Student: What is the target?

Tutor: A cupin domain-containing protein from Alteromonadales, possibly just one domain of it. The site spans several beta strands and their neighboring loops.

Student: The binder is a nanobody, numbered sequentially along its chain.

Target: MLKKQNLFGQIPADLTVEVFDILYQKHGVTIERIVSNGQSSPEQGWYQQSHDEWVIVLQGSASLGFETEDDVQLAAGEHILIPSMMKHKVVTTSSNPPTIWLAVHVNNPAGCCADNADGTAL

Starting nanobody: QVQLQESGGGLVQAGGSLRLSCAASGTDISFYDMGWYRQAPGKQREWVAGISTNGRTTYADFVKGRFTISRDNAKNTVFLQMNSLKPEDTAVYYCNRLTLFPGGGGLPWGKGTQVTVSS

A model of the two together, with the target as the first chain:
């Protein structure tokens, strides 16, 4: 059965921590909504992942930090592709209103496209 | 219902070893980069180690060389081998998904497993 939903609807009242909602998760793809309310990464440390992540801000604003690039500001409607292995973190997220994000993760399956012992590429 | 259950903690003398396990149910962790976090009394929860969906590992500077993270996707489980333990490693250890967002998570936090390192 088809079910229409609204990414701006059903925003949790309790935003003491970020809230994640999985919208789709099959075939190495995860699509999720994230709601932030002023949370930011710790001053120390970076997040680094082995897959591409495309992310858009739908409401509010945020700033992303990168190890070797300038910070990127995202207003509502703005999006960025974070390539695999690029170190990044969340510098700021807005409150009043909360930040609503949509993220798309594209993972390669384990063992996909790896060379085997006889040198054949997948 | 998604649950994360940490185990393997305990009391150990400095220089000792422990192996932590994190068993997931209600979700397939093969979709996620996974990590270990710890929280000492009066401190914020902090990232310890991470493992990507394809097995690449990363470690916080304070534990590099002493801990090894691993995963067994068939068992829906993540492990942390902790060697050369120090009193400052005393904390409750939690697993969760690694994400862009600093709260870690995206999955409900488990109760954690207490690690206590005596001098």
């Amino acid at each position: 059965m088809l079910k229409k939903q609204n990414l701006f609807g059903q925003i949790p009242a309790d935003l003491t921590v970020e809230v994640f909602d999985i919208l789709y998760q099959k075939h190495g793809v995860t699509i999720e909504r994230i709601v932030s309310n002023g949370q930011s990464s710790p001053e120390q440390g970076w997040y680094q992942q082995s897959h591409d992540e495309w992310v858009i801000v739908l409401q509010g604003s945020a700033s992303l930090g990168f190890e070797t690039e300038d910070d990127v500001q995202l207003a509502a409607g703005e999006h960025i592709l974070i390539p695999s292995m690029m170190k990044h973190k969340v510098v700021t997220t807005s409150s009043n209103p909360p930040t609503i994000w949509l993220a798309v993760h594209v993972n390669n399956p384990a063992g996909c496209c790896a060379d085997n012992a006889d040198g054949t590429a997948l | 219902q998604v649950q994360l259950q940490e185990s393997g903690g305990g009391l150990v003398q400095a220089g000792g070893s422990l192996r932590l396990s994190c068993a997931a149910s209600g979700t397939d962790i093969s979709f996620y980069d996974m990590g270990w976090y710890r929280q000492a009394p009066g401190k914020q929860r902090e990232w310890v180690a991470g493992i990507s969906t394809n097995g690449r590992t990363t470690y916080a500077d304070f534990v590099k060389g002493r801990f090894t993270i691993s995963r067994d996707n068939a068992k829906n489980t993540v492990f942390l081998q902790m060697n050369s333990l120090k009193p400052e490693d005393t904390a409750v250890y939690y697993c969760n998904r690694l994400t862009l967002f600093p709260g870690g998570g995206g999955l409900p936090w488990g109760k954690g497993t207490q690690v206590t390192v005596s001098s």

Tutor: Every structure and outcome we discuss is computed, not measured.

Student: In the first trial, would G103S outcompete the starting design?

Tutor: Yes, plausibly it would. In CDR3, Gly103 only grazes target Glu18. Serine adds a hydroxyl, hydrogen-bonds with Glu18 and rests against target Val17, probably securing the loop. This becomes the running best.

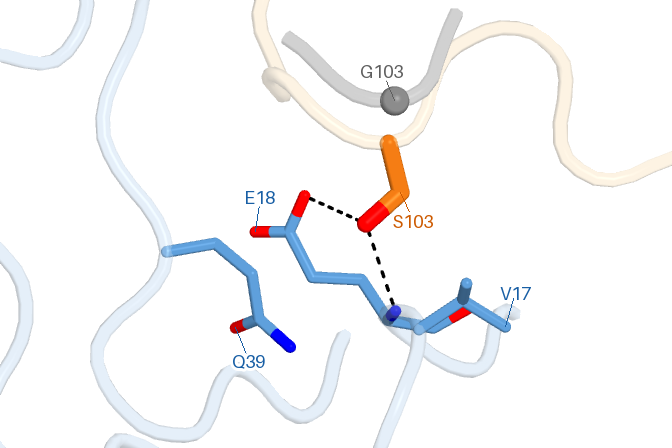
G103S near target Val17, Glu18 and Gln39, with the old side chain gray, the new one orange and target residues blue. These views use one predicted model apiece and draw its polar contacts as dashes; the text counts only contacts that most of the models share.

Student: How do F31Y, N54D and T99S together compare with the running best?

Tutor: They probably match it, so none is kept. In CDR1, Tyr31 adds hydrogen bonds to target His27 and Asn107. However, Asp54 in CDR2 loses asparagine's bond to target Ser50, and Ser99 loosens threonine's contact with target Phe20. Gains and losses may cancel.

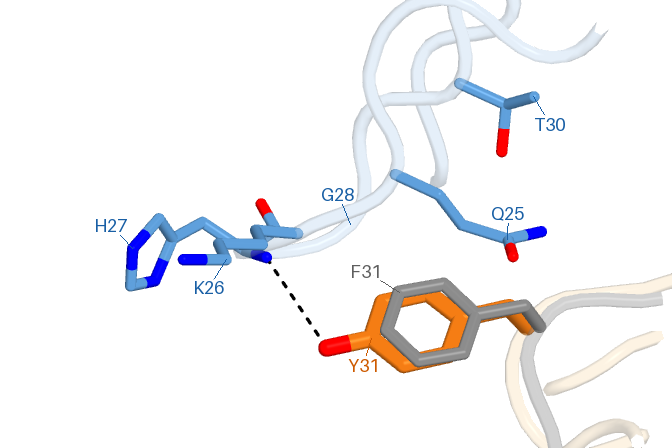
F31Y beside target Gln25, Lys26, His27 and Gly28.

Student: Which way does binding move with N54S, T99I and L100F?

Tutor: Downward, in the prediction. Previously, Asn54 bonds to target Ser50, Thr99 touches target Phe20, and Leu100 nestles among target Tyr47, His88 and Val90. The variant has no reliable pose, so contacts cannot tell us which substitution hurts.

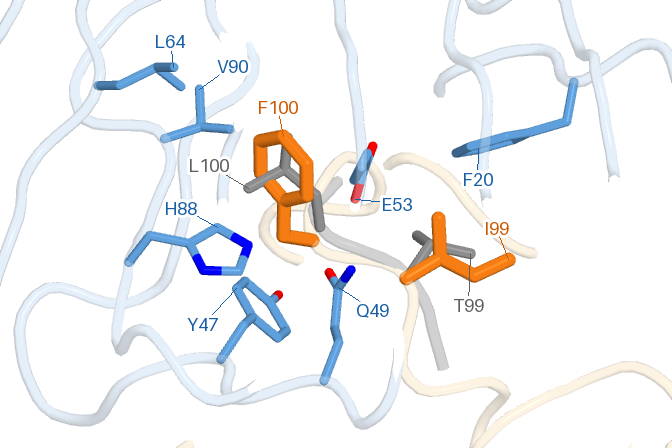
L100F and T99I with target Phe20, Tyr47, His88 and Val90.

Student: Would D33L with L100M outcompete the running best?

Tutor: Plausibly yes, and both are carried forward. Leu33 trades aspartate's hydrogen bond to target Tyr47 for packing against target Gln49. Met100 keeps leucine's partners, reaches target Leu64 and Ile82, and bonds backbone to backbone with target Val90. A long, flexible chain may suit this largely hydrophobic pocket, though the two substitutions share the credit.

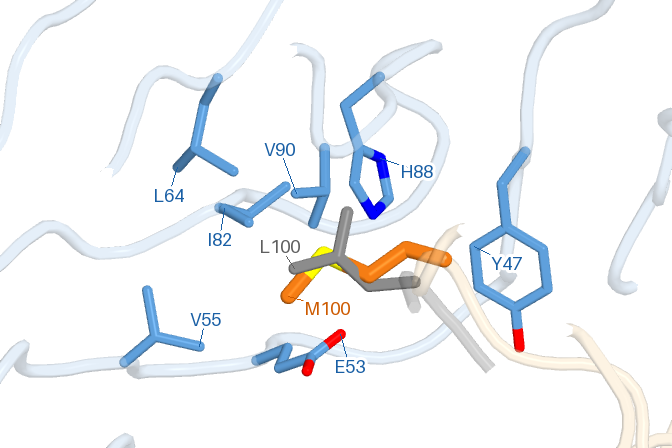
L100M among target Tyr47, Leu64, Ile82, His88 and Val90.

Student: How would you evaluate F31Y, T53L and L98F?

Tutor: The variant probably underperforms. Tyr31 adds a bond to target His27's backbone, Leu53 presses on target Asn107, which threonine only skims, and Pro102 leaves target Ser41. Phe98 still touches target Tyr47 but lacks leucine's backbone hydrogen bond to it, a possible cost.

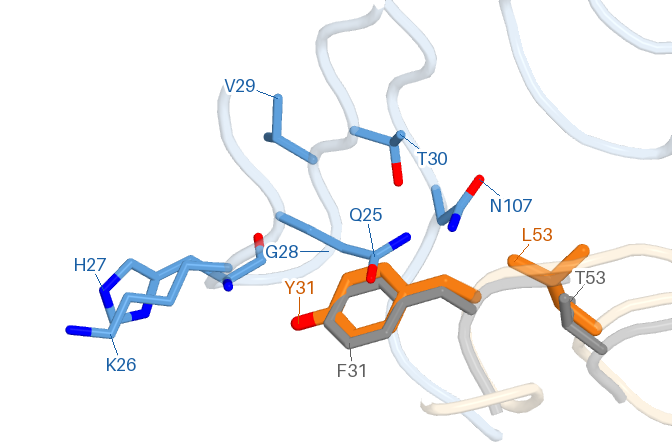
F31Y and T53L near target Gln25, Lys26, His27 and Asn107.

Student: What direction does binding take with just F31Y and L98F?

Tutor: It is predicted to deteriorate, so the loss does not require T53L. Tyr31 merely keeps phenylalanine's contacts, while Phe98 again lacks the bond to target Tyr47. The bulkier ring at 98 may displace the backbone.

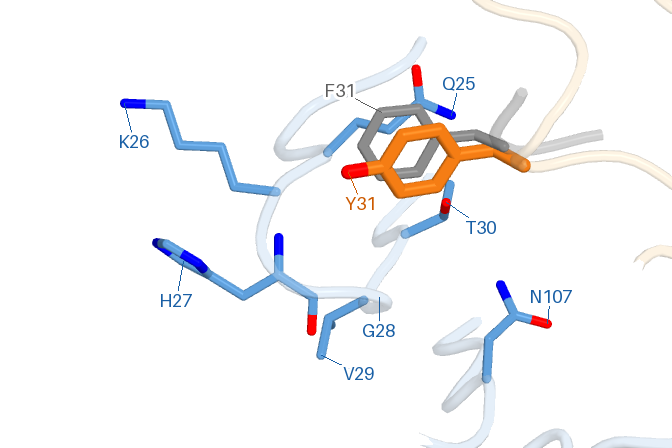
F31Y alongside target Gln25, Lys26 and Gly28.

Student: Would Y32R beat the running best?

Tutor: No, plausibly it would lose. Tyr32 hydrogen-bonds to target Gln25, whereas arginine only brushes target Ile22. The pose shifts and Phe31 leaves target Lys26, suggesting that tyrosine helps seat CDR1.

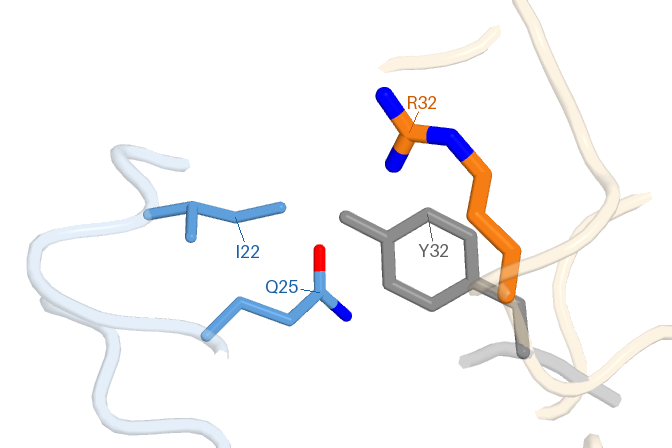
Y32R with target Ile22 and Gln25.

Student: How do N54D, R97K and F101Y fare?

Tutor: They probably trail the running best. Asp54 loses asparagine's faint contacts, and Lys97 lacks arginine's salt bridge to target Glu32. Tyr101 gains a hydrogen bond to target Glu53 but gives up phenylalanine's packing with target Glu18 and Val90. The binder shifts and CDR1 contacts break, with no single culprit identifiable.

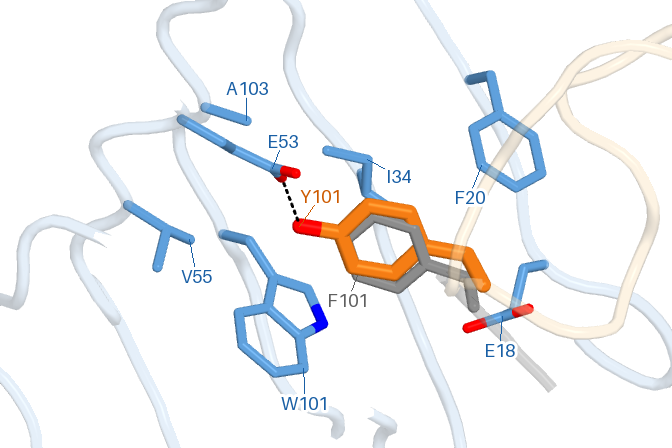
F101Y among target Phe20, Ile34, Glu53 and Trp101.

Student: Which way does P102S move binding?

Tutor: Downward, by prediction. Pro102 lies against target Gln39, Ser40, Ser41 and Val90. Serine exchanges that for a backbone bond to target Glu18, while Phe101 and Ser103 lose packing there. In this setting, the exchange seems a poor one.

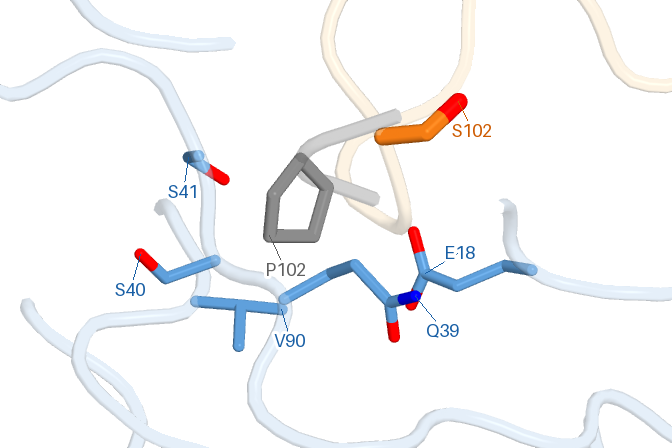
P102S near target Glu18, Gln39, Ser40, Ser41 and Val90.

Student: Would L98F with P102S outcompete the running best?

Tutor: No, it is expected to lose. Ser102 bonds to target Glu18, but of proline's partners only target Ser40 remains. Phe98 again forfeits its bond to target Tyr47, and a new one from Thr99 apparently cannot compensate.

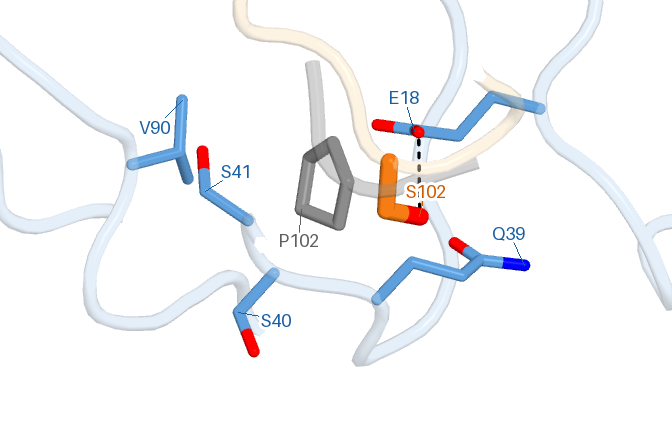
P102S beside target Glu18, Ser40 and Ser41.

Student: How does T53Y with R97H compare?

Tutor: It probably underperforms by a wide margin. Tyr53 extends threonine's light touch into packing along target Asn107 to Pro109, but His97 loses the salt bridge to target Glu32 and the pose moves. Histidine, shorter and mostly uncharged, is likely a poor substitute for arginine.

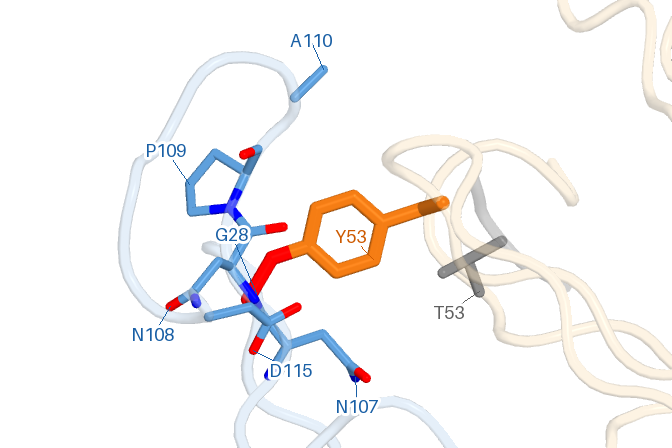
T53Y with target Asn107, Asn108 and Pro109.

Student: What is the direction for R56L?

Tutor: Modelled binding declines. Arg56 in CDR2 only skims target Asp115 and Asn116. Leucine settles against target Ser50, the binder shifts, and Phe31 leaves target Lys26. Losing the charge may matter, but such faint original contacts explain little.

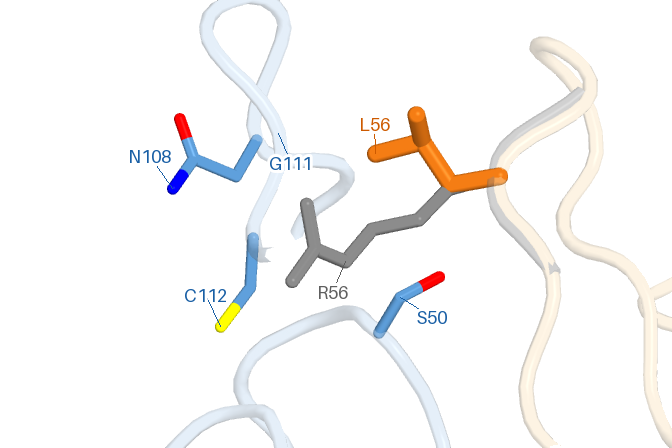
R56L near target Ser50 and Asn108, with the old binder laid onto the new pose.

Student: Would M100I outcompete the running best?

Tutor: No, plausibly it would lose heavily. Isoleucine keeps target Ile82 and His88 and meets target Glu53, but loses methionine's hold on target Tyr47, Leu64 and Val90, and the pose shifts. Leucine and methionine both reach Val90, so branching next to the backbone may be the problem.

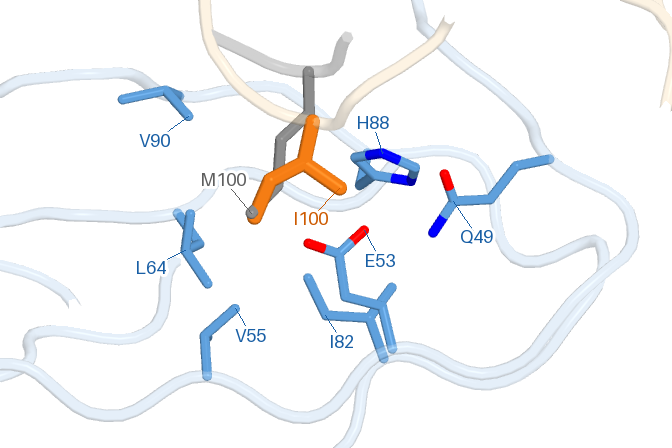
M100I among target Glu53, Leu64, Ile82, His88 and Val90.

Student: How would you evaluate F31K with R97L?

Tutor: It probably falls far below the running best. The pair removes the ring lying on target Gln25, Lys26 and Gly28, and the charge that pairs with target Glu32. Either could matter, but no trustworthy pose emerges to show new contacts.

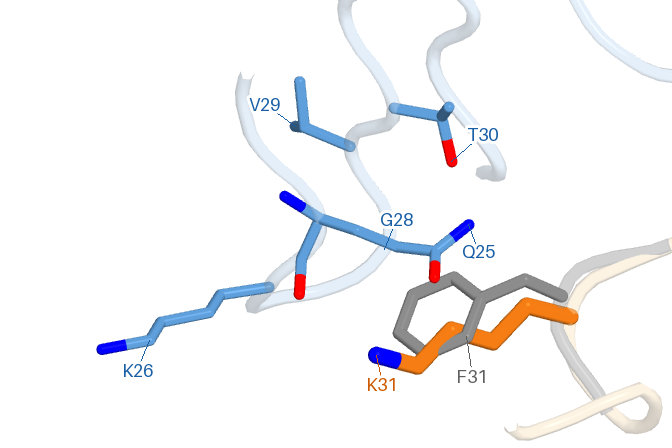
F31K near target Gln25, Lys26 and Gly28, with the variant laid onto the earlier design's pose.

Student: Which direction does R97K alone take?

Tutor: Steeply downward, in the prediction. Lysine keeps the salt bridge to target Glu32 here, and although Pro102 leaves target Ser41, the contacts hardly explain so large a drop. Arginine's broad guanidinium group may offer a geometry that charge alone cannot.

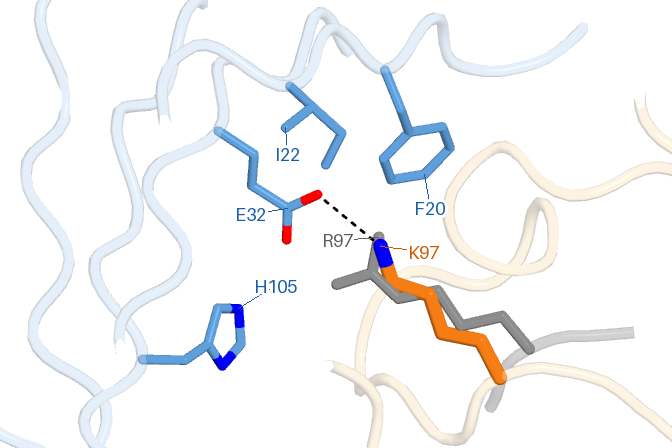
R97K with target Phe20, Ile22, Glu32 and His105.

Student: Would F31Y, S52D and P102S together outcompete the running best?

Tutor: Yes, plausibly they would, and all three are kept. Ser52 has no stable contact, whereas Asp52 hydrogen-bonds to target Ser50's side chain and backbone, with Asn54 joining in. Tyr31 extends its packing to target Val29. Ser102 swaps proline's contacts for target Glu18 and Phe20, while Ser103 loses contacts. Since P102S alone loses and earlier F31Y combinations never win, Asp52 is a likely contributor, but no variant isolates it.

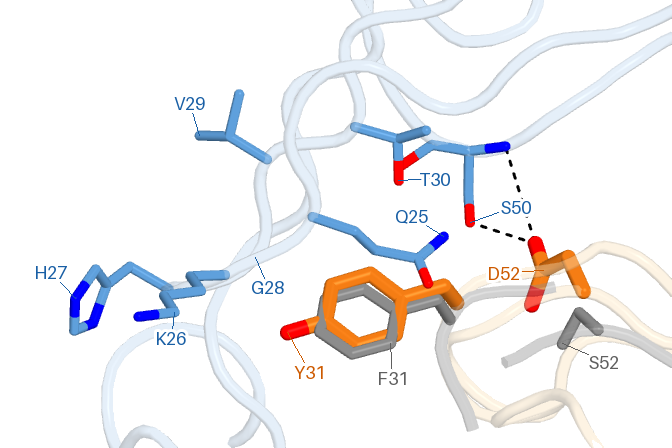
F31Y and S52D with target Gln25, Lys26, Gly28, Val29 and Ser50.

Student: Which design is best overall?

Tutor: That last one, carrying F31Y, D33L, S52D, L100M, P102S and G103S. It is predicted to bind far better than the start, with a confidently modelled interface.

Final nanobody: QVQLQESGGGLVQAGGSLRLSCAASGTDISYYLMGWYRQAPGKQREWVAGIDTNGRTTYADFVKGRFTISRDNAKNTVFLQMNSLKPEDTAVYYCNRLTMFSSGGGLPWGKGTQVTVSS

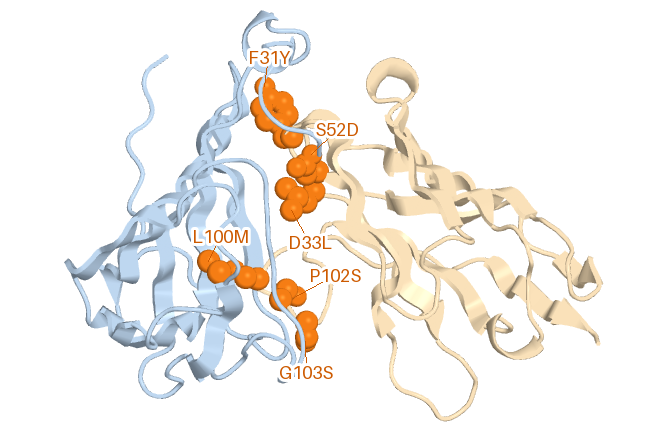
The final complex, with the target pale blue, the binder pale orange and side chains that differ from the start as orange spheres.

Student: What does this target want from a binder?

Tutor: The predictions favor a CDR3 with arginine at 97 facing target Glu32, flexible methionine at 100 among target Tyr47, Leu64, Ile82, His88 and Val90, and phenylalanine at 101 against target Phe20, Ile34 and Trp101. Small polar residues can serve near target Glu18, though serine at 102 is favored only in combination.

In CDR1, they favor an aromatic ring at 31 along target Gln25 and Lys26, and tyrosine at 32 bonding to Gln25. In CDR2, they favor the hydrogen-bonding pair Asp52 and Asn54 at target Ser50.

They argue against replacing Arg97, even with lysine, and against isoleucine at 100, arginine at 32, leucine at 56 and, less certainly, phenylalanine at 98.